# Tuning a minibinder against a DUF4440 protein

The target was a DUF4440 domain-containing protein from Bacteroidota. All structures and binding outcomes below were computed, so experiments could tell a different story.

Target sequence: MKFLIFSCCILSGLASLAQTASDDVTMVKKLNEDWIHSYPGKDTATMARILADDLIMITPNGSRIGKQDILNSMASPSQQVKSTKVDKTEVRLVGNTAMVFAEASFVTVDNADGKEATGRTSYLDIYEKRHGRWVAIAAHVTYLGQ

Starting minibinder: SEREEGLRELVEAARENQEAFFQFIFVGAAVIEKQLKHAEKNPAQKKMVRLLRRLLKKFGPEGLFQLMQRAQRELQ

Predicted starting complex, target first:
Amino acid sequence: MKFLIFSCCILSGLASLAQTASDDVTMVKKLNEDWIHSYPGKDTATMARILADDLIMITPNGSRIGKQDILNSMASPSQQVKSTKVDKTEVRLVGNTAMVFAEASFVTVDNADGKEATGRTSYLDIYEKRHGRWVAIAAHVTYLGQ
Amino acid sequence: SEREEGLRELVEAARENQEAFFQFIFVGAAVIEKQLKHAEKNPAQKKMVRLLRRLLKKFGPEGLFQLMQRAQRELQ
């Protein structure tokens, strides 16, 4: 009787922790999708909500850029993204930190002649839960080709 | 034209060193100067950086990025 009661309490606590982790993984996966899908419409408002003010992104050539650099890049007239797709996603949750290992593909279009190009990236994004909300604090992007 | 010559130079340089070229293609016009500054001390990217800086001066950041998008398309 005593062992069964202790086991039930322990199992209830573990189930509650697993549900909380599952909700966090689902939220971070949604934020990753929202970030990638913000490019075709130049949805800078959505991106600004996802990116922490102190975010650092390492670009494919190793340079470091911040939140405003990313927003300005999306808003640039010469950047025209037709479509995006998240091809692979793996989320690893460690307390209030989430690591997103992912691949995405995108199609760009030349404004002048309507011709398209394709590209693929592999990336690691890091999210932190701040004041009950997940925000992206770091990213590292590798260009995979076309 | 000057733009067509710039495109031919960029396509030729990209064919010679595709790895160096594609490291810049993700960036967008707004950040190309930061990437060039970072890359200027990398011997493997020295020729590409010199070309991109010359084209940046001639056409501005938006003009350069448009040429880079066209060059990317030609490599496909």
């Amino acid at each position: 009787m005593k062992f069964l009661i202790f086991s039930c309490c322990i199992l209830s606590g573990l189930a509650s922790l697993a549900q909380t982790a599952s909700d966090d993984v689902t939220m971070v996966k949604k934020l990753n999708e929202d970030w990638i899908h913000s490019y075709p419409g130049k949805d800078t408002a959505t991106m600004a909500r996802i990116l922490a003010d102190d975010l650092i992104m390492i670009t494919p050539n190793g340079s470091r850029i911040g939140k405003q650099d990313i927003l300005n890049s999306m808003a640039s007239p010469s950047q025209q993204v037709k479509s995006t797709k998240v091809d692979k996603t793996e989320v690893r949750l460690v307390g209030n930190t989430a690591m997103v290992f992912a691949e995405a593909s995108f199609v760009t279009v030349d404004n002048a002649d309507g011709k398209e190009a394709t590209g693929r990236t592999s990336y690691l994004d890091i999210y932190e839960k701040r004041h009950g909300r997940w925000v992206a604090i770091a990213a590292h992007v590798t260009y995979l080709g076309q | 034209s000057e733009r067509e010559e710039g495109l031919r130079e960029l396509v030729e340089a990209a064919r010679e060193n595709q790895e160096a070229f594609f490291q810049f293609i993700f960036v967008g016009a707004a950040v190309i100067e930061k990437q060039l500054k970072h890359a200027e001390k990398n011997p493997a990217q020295k020729k590409m950086v010199r070309l991109l800086r010359r084209l940046l001066k001639k056409f501005g950041p938006e003009g350069l990025f448009q040429l880079m998008q066209r060059a990317q398309r030609e490599l496909q």

The binder's helix 2 lay against target Asn61 and Tyr143, and the following loop against Ile65, Asp69, Asn72 and Ser73. Helix 3 met target Asn61 to Ser63 and Asp69, while helix 5 reached Ser78, Gln79, Asp110 and Asp113. Each variant was compared with the template, the best design up to that point.

## Variant 1

Q23Y+G28N+K34Y+R73D was a far poorer predicted binder, with no reliable pose. Binder Lys34 had formed a salt bridge with target Asp69, and Arg73 with Asp110 and Asp113. Removing both positive charges and facing acid with acid probably hurt, though no swap was isolated.

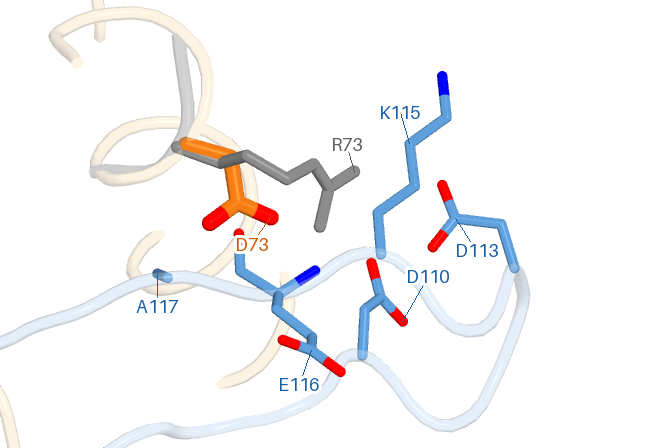
R73D overlaid on the template's pose near target Asp110, Asp113 and Lys115, with the old side chain gray, the new one orange and target residues blue. In every panel, a dashed line is a polar contact in that particular model; only those that persist from model to model count as bonds in the text.

## Variant 2

F26L left predicted affinity about the same. In helix 2, binder Phe26 had only grazed target Pro60, whereas leucine packed against Pro60, Phe106, Thr121 and Tyr143. The added contact brought no clear gain, and the template kept phenylalanine.

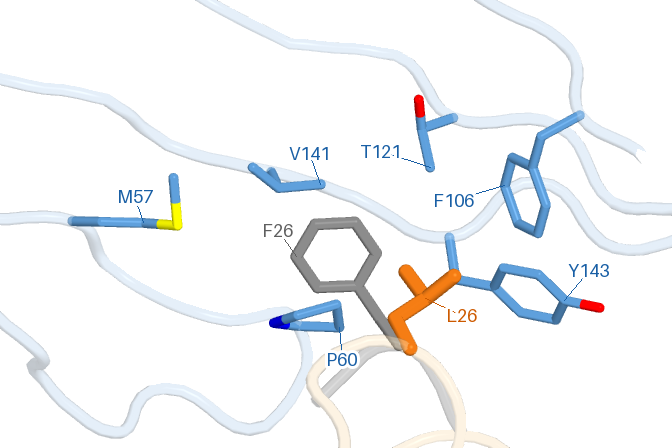
F26L beside target Pro60, Phe106, Thr121 and Tyr143.

## Variant 3

With F22Q+A29P+H38T+Q69H, predicted affinity increased, and this variant became the template. Binder Gln22 kept the contact with target Tyr143, and Pro29 settled against Ser78. Thr38 traded histidine's hydrogen bond to the target's Asn61 backbone for one to Ser63. Binder His69 hydrogen-bonded to target Ser78 and Gln79, where glutamine had made little contact. These gains may have outweighed bonds lost by binder Val27 and Glu62, but the credit belonged to the set.

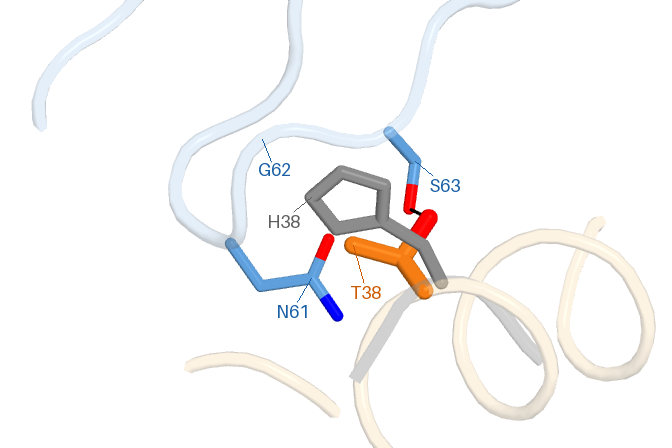
H38T beside target Asn61, Gly62 and Ser63.

## Variant 4

Q23T was predicted to bind worse and was dropped. Threonine touched target Pro60 and Asn61, as glutamine had. Elsewhere, binder Pro29, Phe65 and His69 lost interactions with target Ser78 while new ones formed at Ser73 and Ser76, suggesting a less favorable seating.

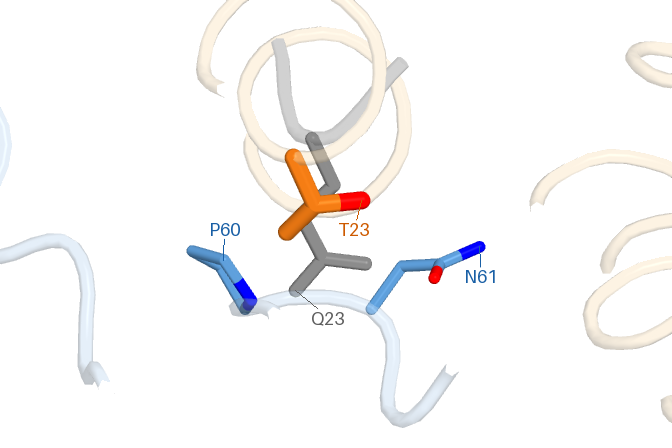
Q23T beside target Pro60 and Asn61.

## Variant 5

F26S+P29D+A30Y+R73Q made the modelled interaction much weaker and left the pose uncertain. In this template, binder Phe26 covered a largely hydrophobic patch of target Pro60, Phe106, Thr121, Val141 and Tyr143, which a small polar serine would suit poorly. The variant also put charge and bulk into the binder's loop and removed the positive charge facing target Asp110 and Asp113. Any of these could have contributed.

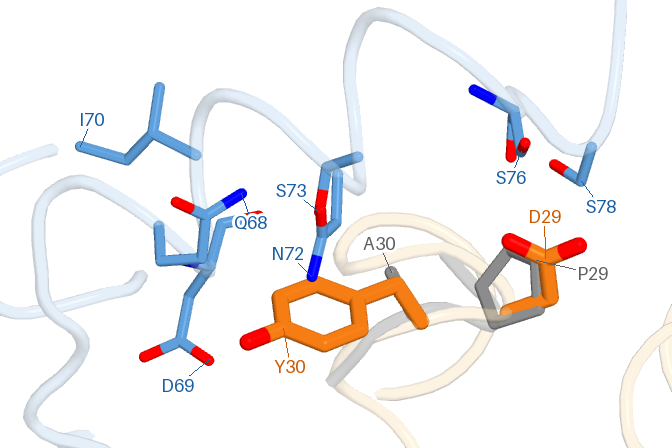
A30Y and P29D overlaid on the template's pose near target Asn72, Ser73, Ser76 and Ser78.

## Variant 6

Predicted affinity decreased with P29T+A30N, so the template stayed. Binder Thr29 still touched target Ser78, and Asn30 added hydrogen bonds to Ser73 and the Asp69 backbone. However, binder Lys34 lost its packing on target Asp69, and Thr38 its grip on Asn61 and Ser63. The new loop bonds may have come at helix 3's expense.

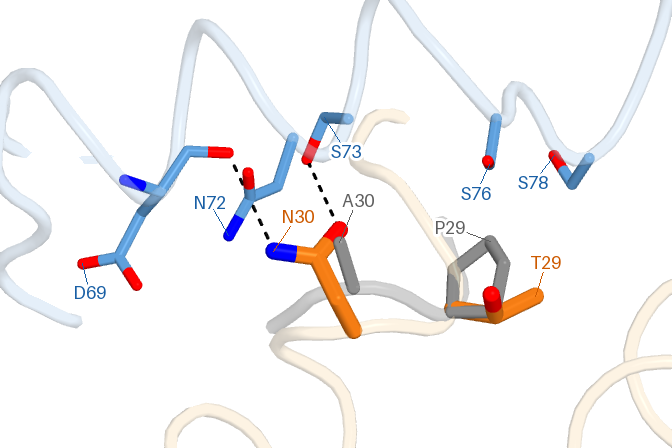
A30N and P29T beside target Asp69, Asn72, Ser73 and Ser78.

## Variant 7

V27A was predicted to bind more tightly and was carried forward. At the end of helix 2, valine had packed on target Thr59, while alanine merely brushed Ser73. Binder Gln35 gained a hydrogen bond to target Asn61, so the smaller side chain perhaps let its neighbors settle better.

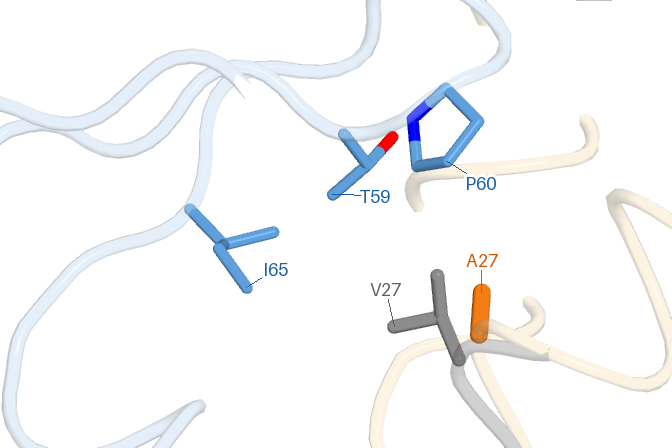
V27A beside target Thr59, Pro60 and Ile65.

## Variant 8

Q22L+V31H+K34H+T38Y was predicted to bind far worse, and no dependable pose emerged. Binder Val31 had packed on target Ile65 and Asp69, Lys34 had paired with Asp69, and Thr38 had bonded to Ser63. Rings may have crowded these sites, and mostly neutral histidine would replace lysine's charge poorly. Leu22 also changed the side chain facing target Tyr143.

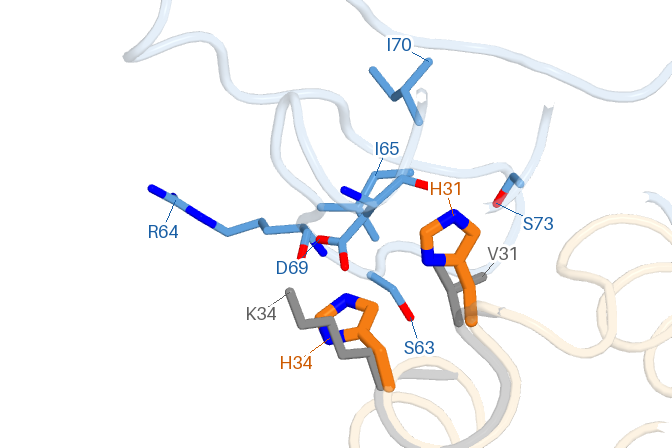
K34H and V31H overlaid on the template's pose near target Ser63, Ile65 and Asp69.

## Variant 9

F26G sharply decreased predicted affinity, leaving no trustworthy pose. Glycine had no side chain to cover the target's patch around Phe106 and Tyr143, and its flexibility may also have loosened helix 2. This single swap exposed the template's dependence on Phe26.

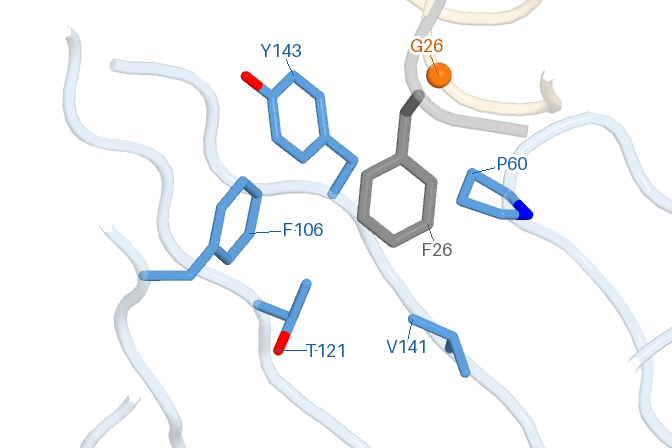
F26G overlaid on the template's pose near target Pro60, Phe106, Val141 and Tyr143.

## Variant 10

F26L, made on the current template, was a much poorer predicted binder. Leucine kept target Phe106 and Tyr143 but lost Pro60, Thr121 and Val141, and binder Gln22 slipped off Tyr143. The same swap had been neutral in variant 2, when phenylalanine was scarcely engaged. Its cost apparently depended on how well the ring was already seated.

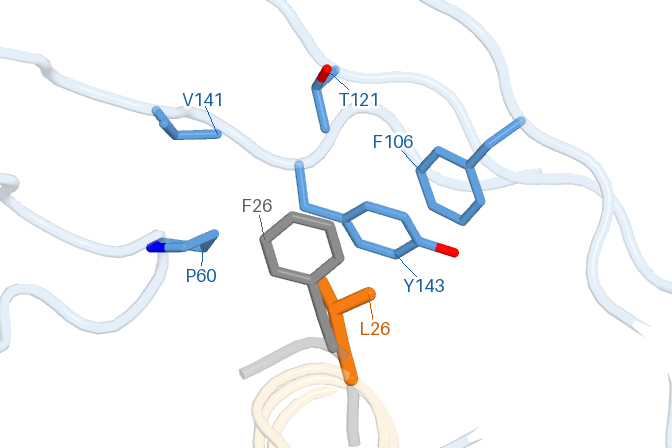
F26L beside target Pro60, Phe106, Thr121, Val141 and Tyr143.

## Variant 11

The modelled interaction got much weaker with Q23E+K34R+Q35N+R73H. Binder Glu23 lost target Asn61, and the shorter Asn35 kept a hydrogen bond to Ser63 but none to Thr59 or Asn61. Binder Arg34 preserved the salt bridge to target Asp69, whereas His73 gave up the one to Asp110. The lost polar pairings were plausible causes, though inseparable here.

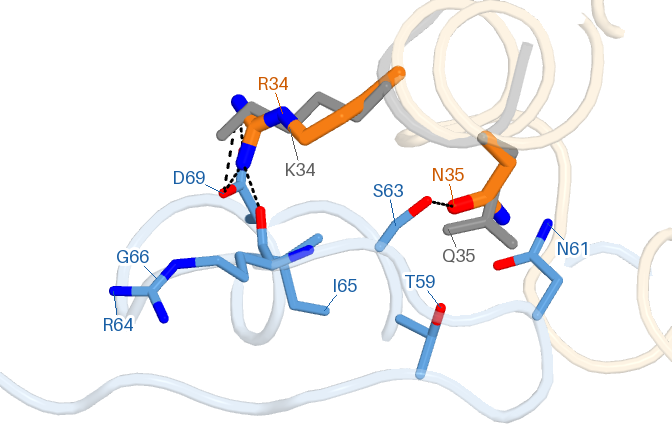
K34R and Q35N beside target Thr59, Asn61, Ser63 and Asp69.

## Variant 12

F26L+A30E+K34M+T38D was predicted to bind far more weakly, with no convincing pose. Leu26 alone had already been costly on this template. In addition, binder Met34 could not form a salt bridge with target Asp69, and Glu30 and Asp38 brought negative charge toward an already acidic region.

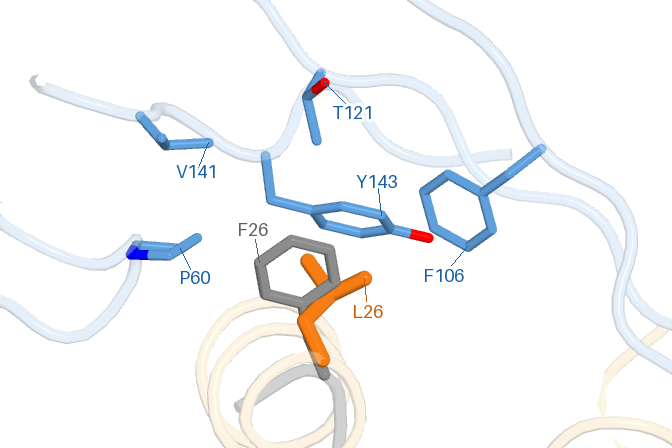
F26L near target Pro60, Phe106, Val141 and Tyr143.

## Variant 13

Q35S+R73K was a better predicted binder and became the template. Binder Ser35 kept the backbone hydrogen bond to target Asn61 but shed glutamine's side-chain bonds, which evidently were not essential. Binder Lys73 formed salt bridges with target Asp110 and Asp113, where arginine in the preceding template had reached only Asp110. Better charge pairing may explain the gain, although neither swap was tested alone.

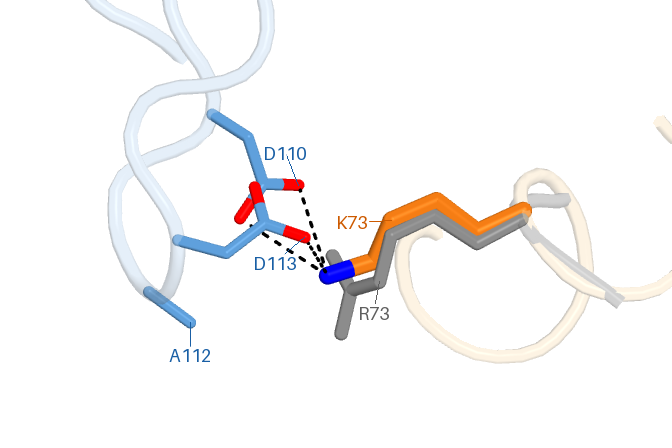
R73K beside target Asp110, Ala112 and Asp113.

## Variant 14

With I25T, predicted affinity decreased steeply. Binder Ile25 had hardly touched target Ser78, and threonine made no lasting contact. Yet neighboring Phe26 lost target Phe106 and Tyr143, and binder Pro29 moved from target Ser78 to Ser76. Isoleucine probably helped position this stretch of the binder.

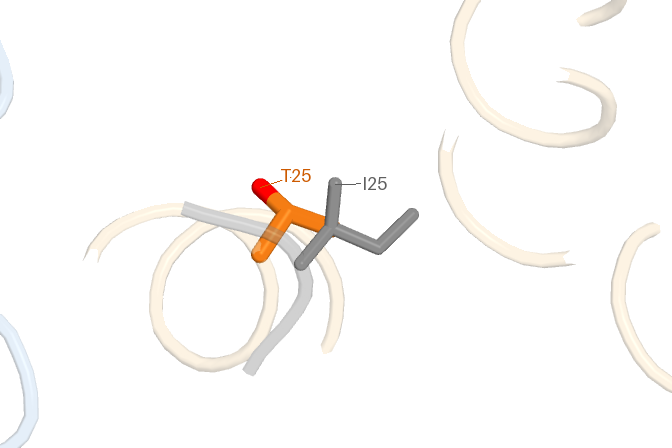
I25T, with no target residue close enough to be drawn.

## Variant 15

Q22K+A30N+H69L+Q72Y was predicted to bind much worse. Binder Lys22 still touched target Tyr143, and Tyr72 stayed as peripheral as glutamine had been. Binder Asn30 bonded to the target backbone at Asn72 and Ser76, but Leu69 could not reproduce histidine's hydrogen bonds to Ser78 and Gln79. That loss was a likely contributor, though Asn30 had also appeared in the weaker variant 6.

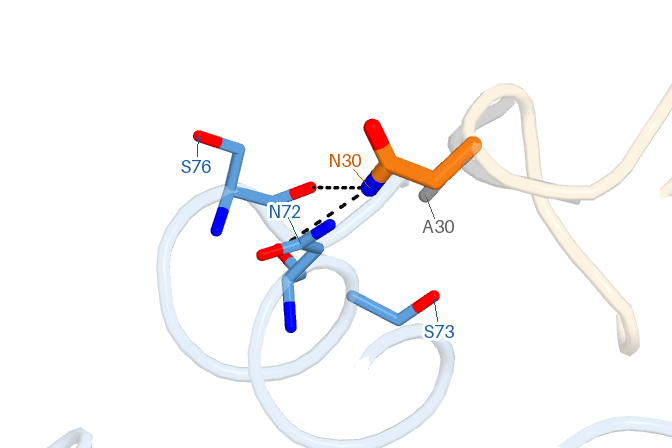
A30N beside target Asn72, Ser73 and Ser76.

## Variant 16

F26I made the modelled interaction far weaker. Isoleucine reached target Pro60, Phe106 and Tyr143 but missed Thr121 and Val141, and binder Gln76 lost its bond to target Gln146. A branched aliphatic side chain apparently could not match the coverage of a well-seated ring.

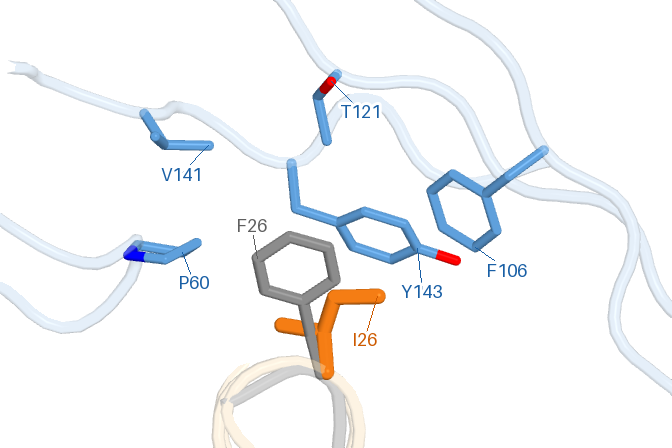
F26I beside target Pro60, Phe106, Thr121, Val141 and Tyr143.

## Variant 17

F65T+H69A was a far poorer predicted binder whose pose could not be placed reliably. In helix 5, Phe65 had packed on target Ser78, and His69 had bonded to Ser78 and Gln79. Shrinking both probably removed the helix's hold on that target loop.

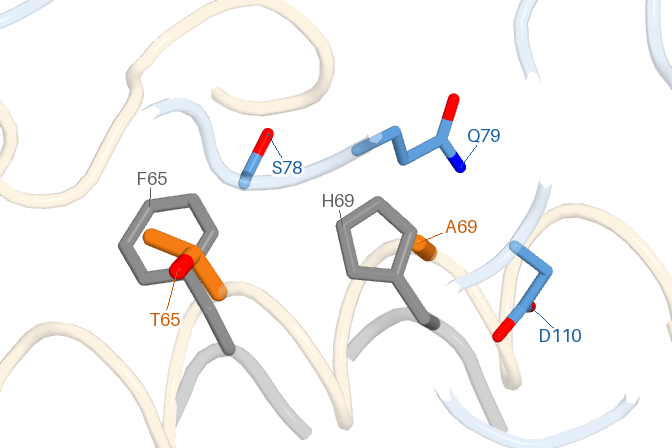
H69A and F65T near target Ser78, Gln79 and Asp110.

## The resulting design

Variant 13 was the best overall, combining F22Q+V27A+A29P+Q35S+H38T+Q69H+R73K. It was predicted to bind far more tightly than the start, with a confidently modelled interface.

Final sequence: SEREEGLRELVEAARENQEAFQQFIFAGPAVIEKSLKTAEKNPAQKKMVRLLRRLLKKFGPEGLFQLMHRAQKELQ

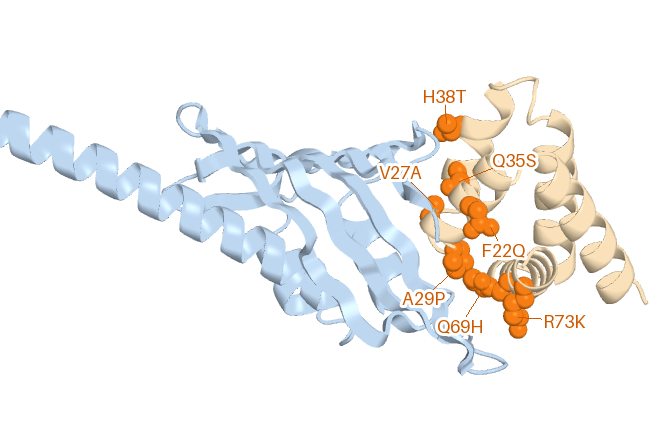
The whole final complex, with the target pale blue, the binder pale orange and side chains that differ from the start as orange spheres.

## What this target wants

The predictions favored phenylalanine at binder position 26, spread over target Pro60, Phe106, Thr121, Val141 and Tyr143. Single swaps also supported Ile25 beside it, glutamine over threonine at 23, and alanine over valine at 27.

Evidence elsewhere came from combined swaps and was less certain. It favored positive binder residues opposite the target's acids: Lys34 at Asp69, and Lys73 at Asp110 and Asp113. Compact binder residues (Pro29, Ala30, Val31, Ser35 and Thr38) suited the loop and helix 3, while Phe65 and hydrogen-bonding His69 suited the target's Ser78 and Gln79 loop.

The predictions argued against shrinking a seated Phe26, removing those positive charges, or adding bulk or acids at binder positions 29 to 31 and 38. Extra hydrogen bonds were no guarantee of better predicted binding, especially when neighboring contacts gave way.